Interviewer: The target is LYR motif-containing protein 5A from leotiomyceta, and the binder is a 73-residue minibinder.

The target sequence is: MSSSTSLRHQVIRIYKELLYLGREYPLGYDYFRPRLHKAFSSKANLTSETEIKKGIESAEYVKKEIEALYYLKRYRALKQRYSTPQ

The starting binder is: MDELTILLLNAKYSMELSALREQLEQDSSKKTRKTVKKVLEKVKKDVDKIDDKELRDRLQTRVKEIEEMLKSN

Backbone model:
């Protein structure tokens, strides 16, 4: 059972991870950062442990999906770079 | 619509639309145009369902740009 302090650490951790992930965001970091901040700020008043956990789960889902998109972009770039024109 | 979801969808469709545009720029063959058109129709359907007006409008504009590329070739 997570305590309120433990949930706060999880929120901060996922926020920092998403912030770092934004450095490669297609529309740029200046587009990503303020919207990420708004997303987390708008949920700062949640007091229900259940609602906070749902928010963390949603953020982790979004992080994993964006990471998958970045992996796909890198894969495509590597294929193009190592492909031999015929 | 949740801001995190908006960020995800923006990344997803921005990357997909960029890939379609690059395919057309690299190869204007009938086969490639048919493939791009087919994928673009799926993207358009998904984009039309986006609840956030600002994101939907922006992505719809990019869809139309690619549709115009298909017409002018």
């Amino acid at each position: 059972m997570s305590s309120s302090t433990s949930l706060r650490h999880q929120v901060i951790r996922i926020y920092k991870e998403l912030l770092y992930l934004g450095r490669e965001y297609p529309l740029g970091y200046d587009y990503f950062r303020p919207r990420l901040h708004k997303a987390f700020s708008s949920k700062a008043n949640l007091t229900s442990e259940t609602e906070i956990k749902k928010g963390i789960e949603s953020a982790e889902y979004v992080k994993k999906e964006i990471e998958a998109l970045y992996y796909l972009k890198r894969y495509r770039a590597l294929k193009q770079r190592y492909s031999t024109p015929q | 619509m949740d801001e995190l979801t908006i960020l995800l969808l923006n990344a997803k469709y921005s990357m997909e639309l960029s890939a379609l545009r690059e395919q057309l720029e690299q190869d204007s063959s009938k086969k490639t145009r048919k493939t791009v058109k087919k994928v673009l129709e799926k993207v358009k359907k998904d984009v039309d369902k986006i609840d956030d007006k600002e994101l939907r409008d922006r992505l719809q504009t990019r869809v139309k740009e690619i549709e115009e590329m298909l017409k002018s070739n």

Where do they meet?

Designer: The site is a mostly helical target surface, with a loop at Tyr25, Pro26 and Leu27. The binder's first helix lies along it, setting Leu4 against target Ala39, Phe40, Ala59 and Val62, and Leu7 among Tyr25, Tyr31, Phe32, Arg35 and Leu36. Its third helix reaches target Tyr31. All structures and binding effects here are computed predictions, not laboratory measurements.

Interviewer: We'll call the best design so far the template. What do N10G and S14H do in the first helix?

Designer: They are predicted to improve binding, and this mutant becomes the template. Gly10 gives up a hydrogen bond to target Tyr31, while His14 rests on target Pro26 and Leu27, which serine only grazes. Binder Glu3 and Asp52 also gain salt bridges to target Arg35.

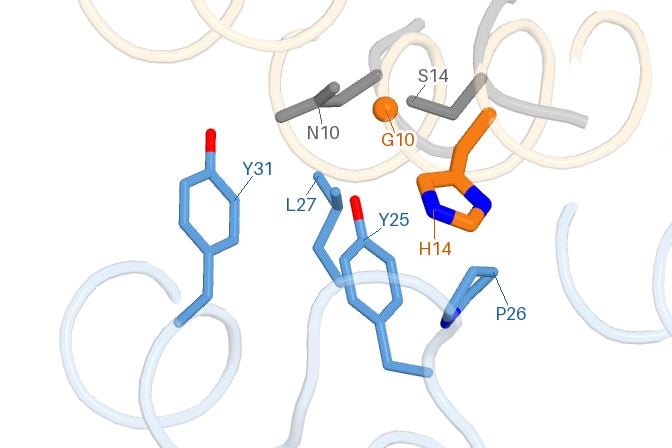
N10G and S14H, with old side chains gray, new ones orange, and target Tyr25, Pro26, Leu27 and Tyr31 blue. In every panel, a dashed line is a polar contact in that particular model; the text counts only contacts that most of the models share.

Interviewer: What about I6L, E22T, E54A and L55K?

Designer: That mutant is far inferior by the score. Positions 6 and 22 have little contact to lose. In the third helix, Ala54 drops a salt bridge to target Arg35, and Lys55 lies against target Tyr31. Making the binder more positive near that arginine may be the cost.

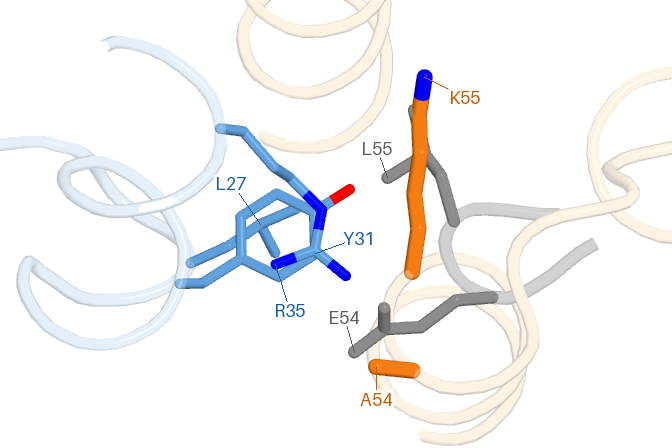
E54A and L55K beside target Leu27, Tyr31 and Arg35.

Interviewer: And H14S, which restores the serine?

Designer: Predicted binding is essentially unchanged, so the template keeps His14. Serine still meets target Pro26, though it no longer rests on Leu27. This suggests that the earlier gain comes mainly from N10G.

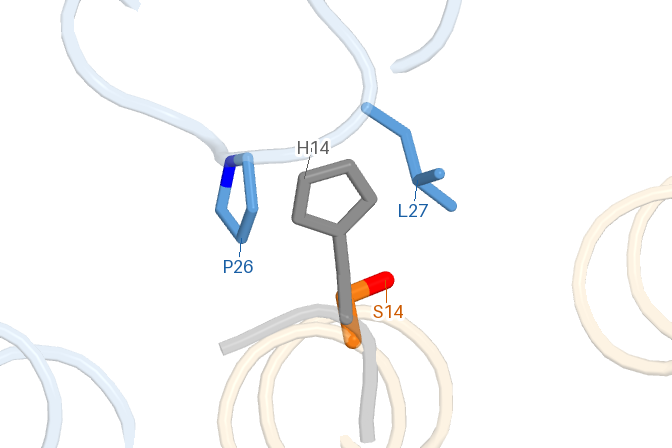
H14S beside target Pro26 and Leu27.

Interviewer: How do L4V, K12H, H14F and A19G fare?

Designer: They are predicted to impair binding severely. Leu4 spans target Ala39, Ala59 and Val62, whereas the shorter valine keeps only Val62. Gly19 largely loses target Arg76, while positions 12 and 14 keep similar contacts. Poorer filling at position 4 is a plausible cause, though it isn't isolated.

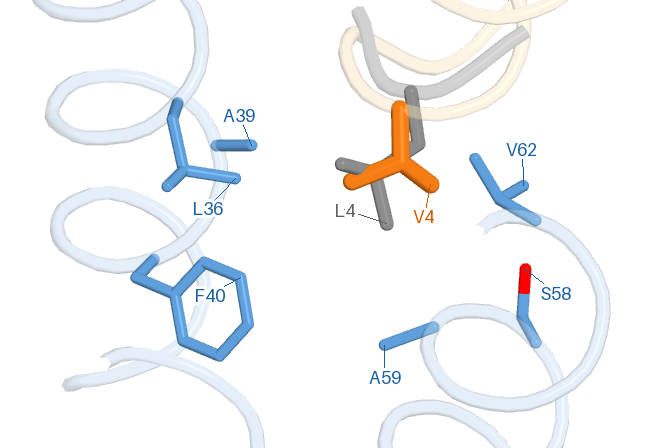
L4V among target Ala39, Phe40, Ala59 and Val62.

Interviewer: What happens with L7N and D52I?

Designer: By the score, the mutant is much inferior, and the model cannot place it reliably. In the template, Leu7 fills a largely aromatic target patch and Asp52, in a binder loop, pairs with target Arg35. Polar asparagine probably suits that patch poorly, and isoleucine cannot form the salt bridge.

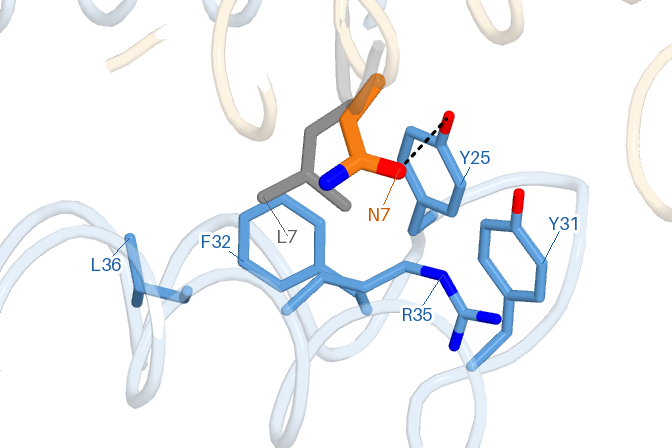
L7N with target Tyr25, Tyr31, Phe32, Arg35 and Leu36.

Interviewer: And E3K, L4N, L8F and A19V?

Designer: These are predicted to impair binding greatly, again with no dependable bound structure. Judging from the old contacts, Lys3 may repel target Arg35 and Lys38, which Glu3 attracts, and Asn4 would bring a polar group into a hydrophobic site.

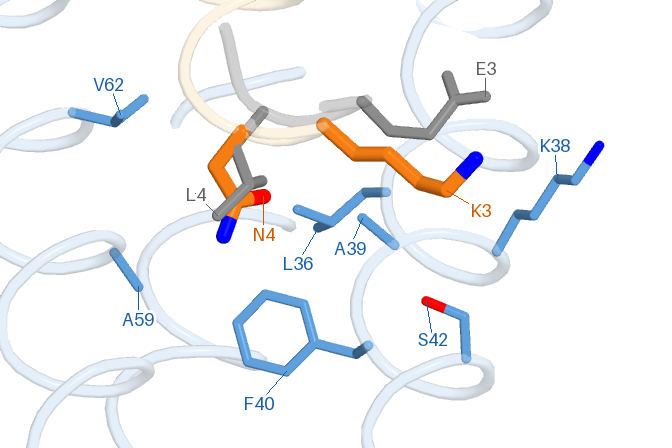
L4N and E3K near target Lys38, Ala39, Ala59 and Val62.

Interviewer: What comes of M15Q, Q26S, D52E and E54L?

Designer: The mutant is about level by the score, so the template stays. Gln15 keeps target Leu69 and Lys73 but loses Pro26 and Tyr70, and position 26 is peripheral. Leu54 gives up its bridge to target Arg35, while Glu52 keeps its own and adds a hydrogen bond to Tyr31. Gains and losses may cancel.

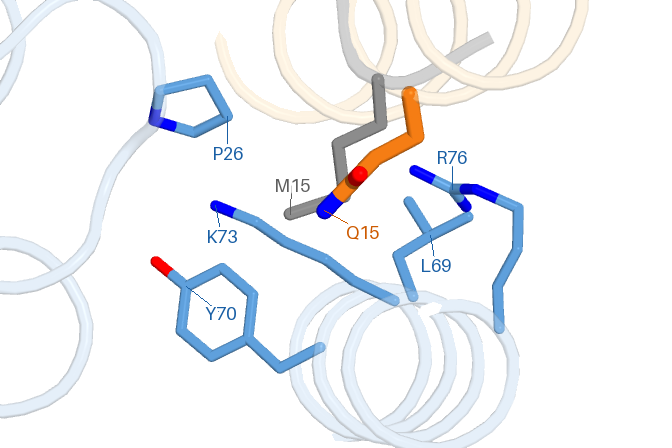
M15Q near target Pro26, Leu69, Tyr70 and Lys73.

Interviewer: And M15H with D52N?

Designer: Predicted binding hardly moves, and neither is kept. His15 lies against target Leu69 and Leu72 and hydrogen-bonds to Arg76, while Asn52 loses the bridge to target Arg35. That bridge seems dispensable here, or else is compensated.

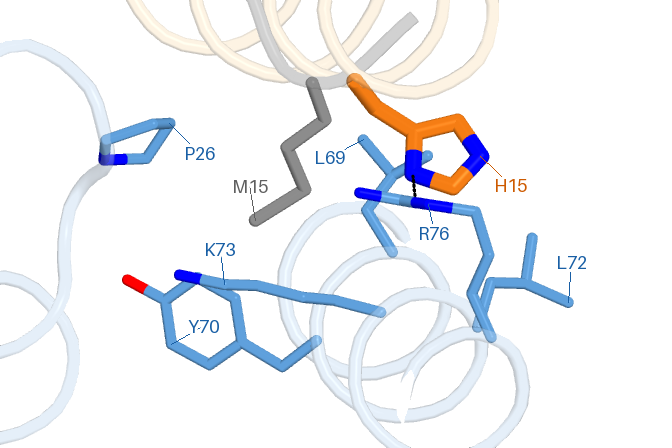
M15H near target Leu69, Leu72, Lys73 and Arg76.

Interviewer: What do L4I, A19L, E22H and D52R give?

Designer: An inferior mutant by the score. Like valine, Ile4 holds target Val62 but loses Ala39 and Ala59, hinting that shape matters as well as hydrophobicity. Arg52 forfeits the pairing with target Arg35. Leu19 still meets target Arg76, and His22 gains a hydrogen bond to Gln80, apparently too little to compensate.

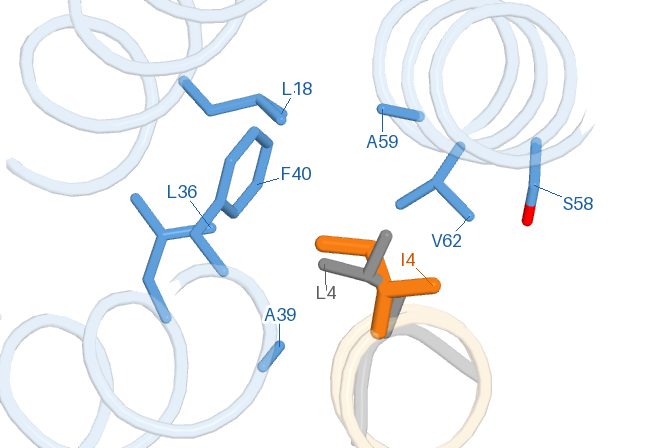
L4I among target Ala39, Phe40, Ala59 and Val62.

Interviewer: What about L8R alone?

Designer: This replacement is predicted to impair binding. Arginine keeps leucine's contact with target Glu65 and adds Tyr61, but binder Leu4 loses target Val62. A long, charged side chain may disturb the neighbouring hydrophobic fit.

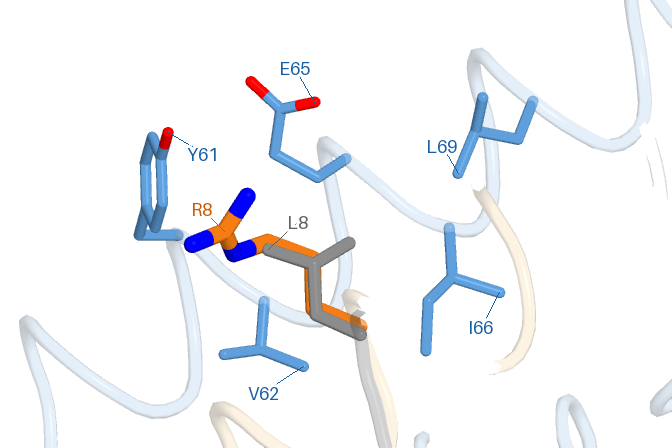
L8R beside target Tyr61, Val62 and Glu65.

Interviewer: And R58D, in the third helix?

Designer: It is superior by the score and joins the template. Arg58 leans on target Tyr31, whereas Asp58 meets Leu27, and binder Asp52 gains a hydrogen bond to that tyrosine. Some contacts disappear, including Glu3's bridge to target Arg35. Replacing positive charge with negative may suit this basic region.

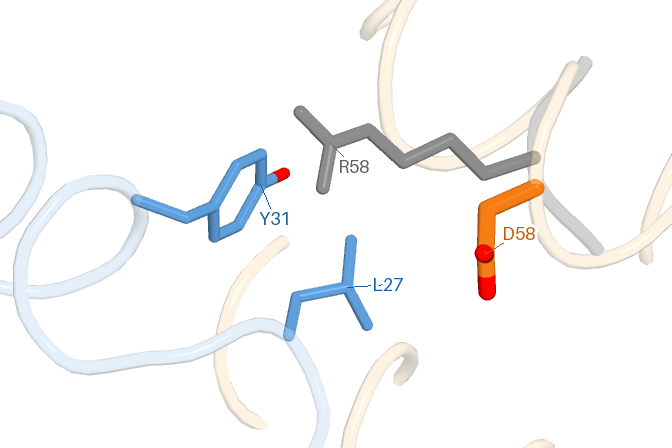
R58D beside target Leu27 and Tyr31.

Interviewer: How does that template respond to E3Y, L8V, A11V and D52Y?

Designer: They are predicted to impair binding sharply. Both valines touch more of the target, but the tyrosines remove salt bridges to target Lys38 and Arg35, and binder Leu7 and Glu54 lose target Tyr31. Added bulk may shift the helix, so more contact need not mean a better fit.

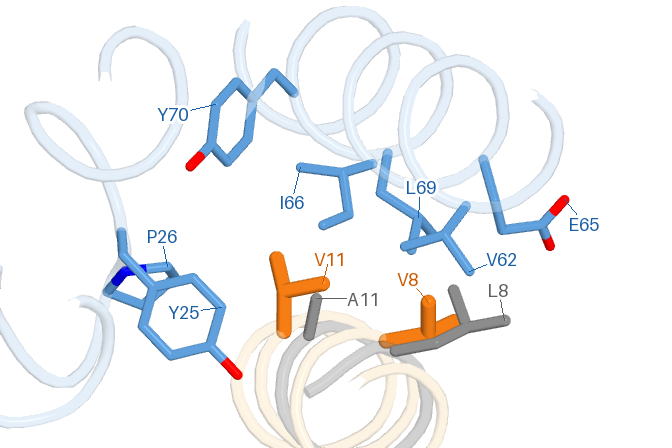
A11V and L8V near target Tyr25, Pro26, Val62, Glu65 and Leu69.

Interviewer: What does Q26K do?

Designer: It makes no real difference by the score and isn't carried forward. Lysine reaches target Gln80, where glutamine has no lasting contact, but this edge of the site seems to matter little.

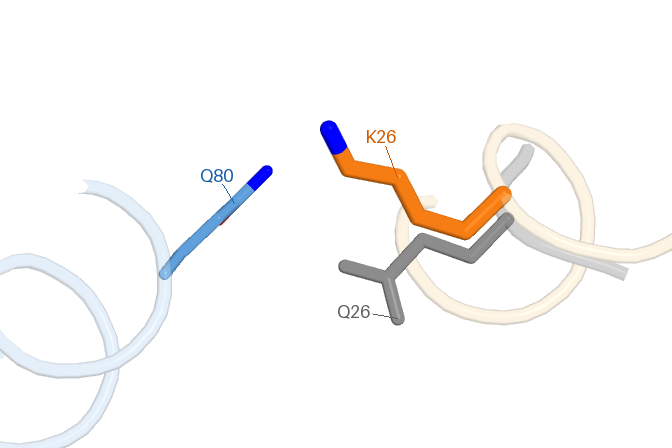
Q26K beside target Gln80.

Interviewer: And L8K with D52T?

Designer: The pair is far inferior by the score. Lys8 adds a salt bridge to target Glu65, but Thr52 loses aspartate's hold on target Tyr31 and Arg35. Either could contribute, and L8R already suggests that positive charge fits position 8 poorly.

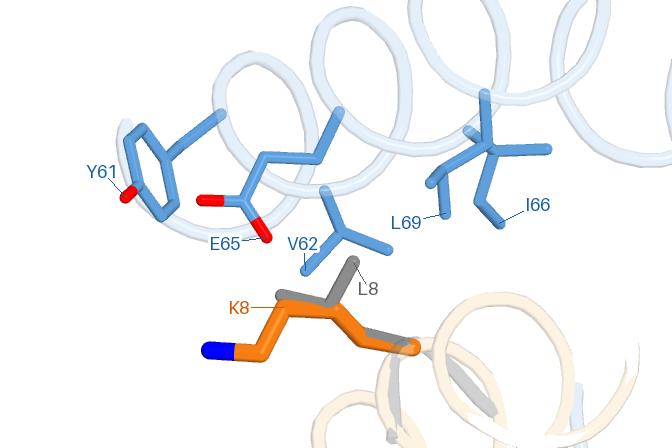
L8K beside target Tyr61, Val62 and Glu65.

Interviewer: What about L7A, L8F, D52N and E54G?

Designer: Together they are predicted to impair binding heavily, leaving the binder's placement uncertain. Alanine presumably underfills Leu7's site, while positions 52 and 54 both lose the charges that pair with target Arg35.

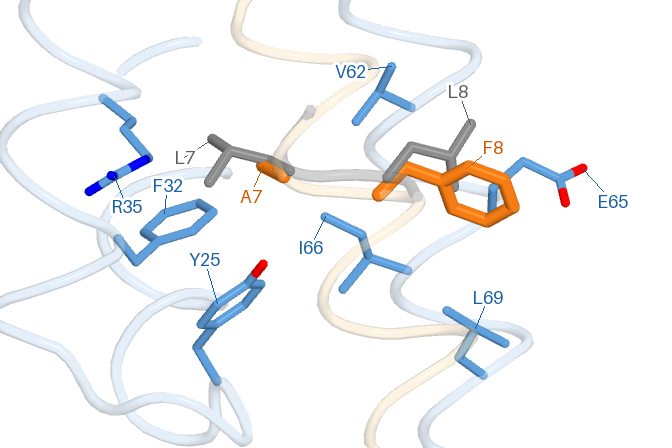
L7A and L8F with target Tyr25, Phe32, Arg35, Val62 and Glu65.

Interviewer: And M15R, S18D, A19Y and R21E, farther along the first helix?

Designer: These are predicted to improve binding, and all enter the template. Arg15 keeps methionine's contact with target Leu69 and adds a salt bridge to Glu65. Asp18 pairs with target Lys73 and Arg76, and Glu21 with Arg76, where the old residues make little or no contact. Tyr19 leaves target Arg76 and only brushes Leu72. Charge matching is the likely reason, though no single replacement can take the credit.

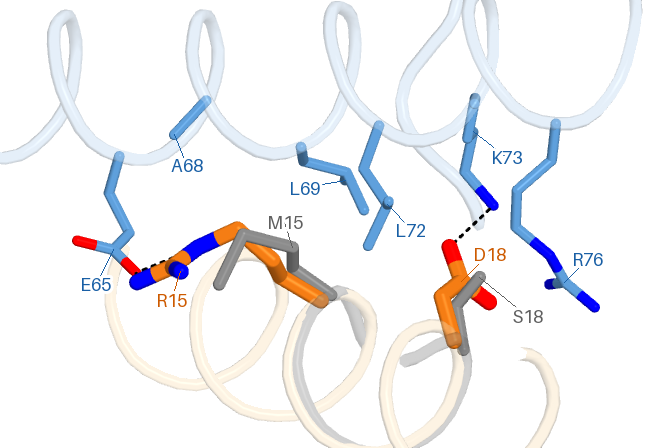
M15R and S18D, with the old binder laid onto the new pose, near target Glu65, Leu69, Lys73 and Arg76.

Interviewer: What happens with E3W, L7M, D18N and Y19F?

Designer: By the score, this mutant is much inferior. Trp3 loses the salt bridge to target Lys38, and Asn18 those to Lys73 and Arg76. Met7 keeps the backbone hydrogen bond to target Tyr25 but no longer nestles against Tyr25 or Tyr31. Position 19 changes little, so lost charge pairs and looser packing probably share the blame.

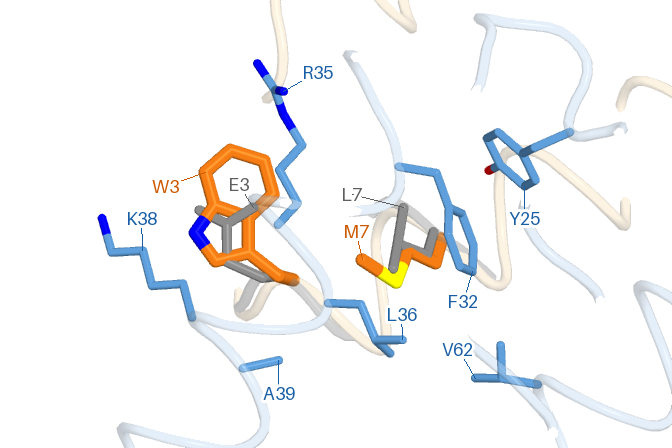
L7M and E3W near target Tyr25, Phe32, Arg35 and Lys38.

Interviewer: Which design is best overall?

Designer: The template carrying N10G, S14H, M15R, S18D, A19Y, R21E and R58D. It is far superior to the start by the score, and its interface is predicted with confidence.

Its sequence is: MDELTILLLGAKYHRELDYLEEQLEQDSSKKTRKTVKKVLEKVKKDVDKIDDKELRDDLQTRVKEIEEMLKSN

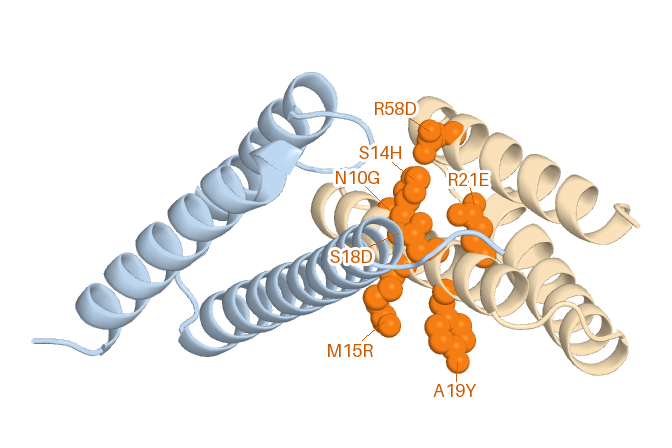
The final complex, with the target pale blue, the binder pale orange, and side chains that differ from the start as orange spheres.

Interviewer: So what does this target want from a binder?

Designer: The predictions favor a helix with leucines at positions 4, 7 and 8: Leu4 between target Ala39 and Val62, Leu7 among Tyr25, Tyr31 and Phe32, and Leu8 against Tyr61, Val62 and Glu65. Glycine appears useful at position 10, while positions 14 and 26 tolerate some change.

Around that core, they favor complementary charges: binder Glu3 for target Lys38, acids at 52 or 54 for Arg35, Arg15 for Glu65, and acids at 18, 21, 22 and 25 for the target's Lys73, Arg76 and Lys79 patch. Aspartate is preferred to arginine at binder position 58.

They disfavor smaller, polar or differently branched substitutes for Leu4 and Leu7, positive charge at position 8, and removing several interface acids together. Most of that evidence comes from combined replacements, so the overall pattern is firmer than any one position's share.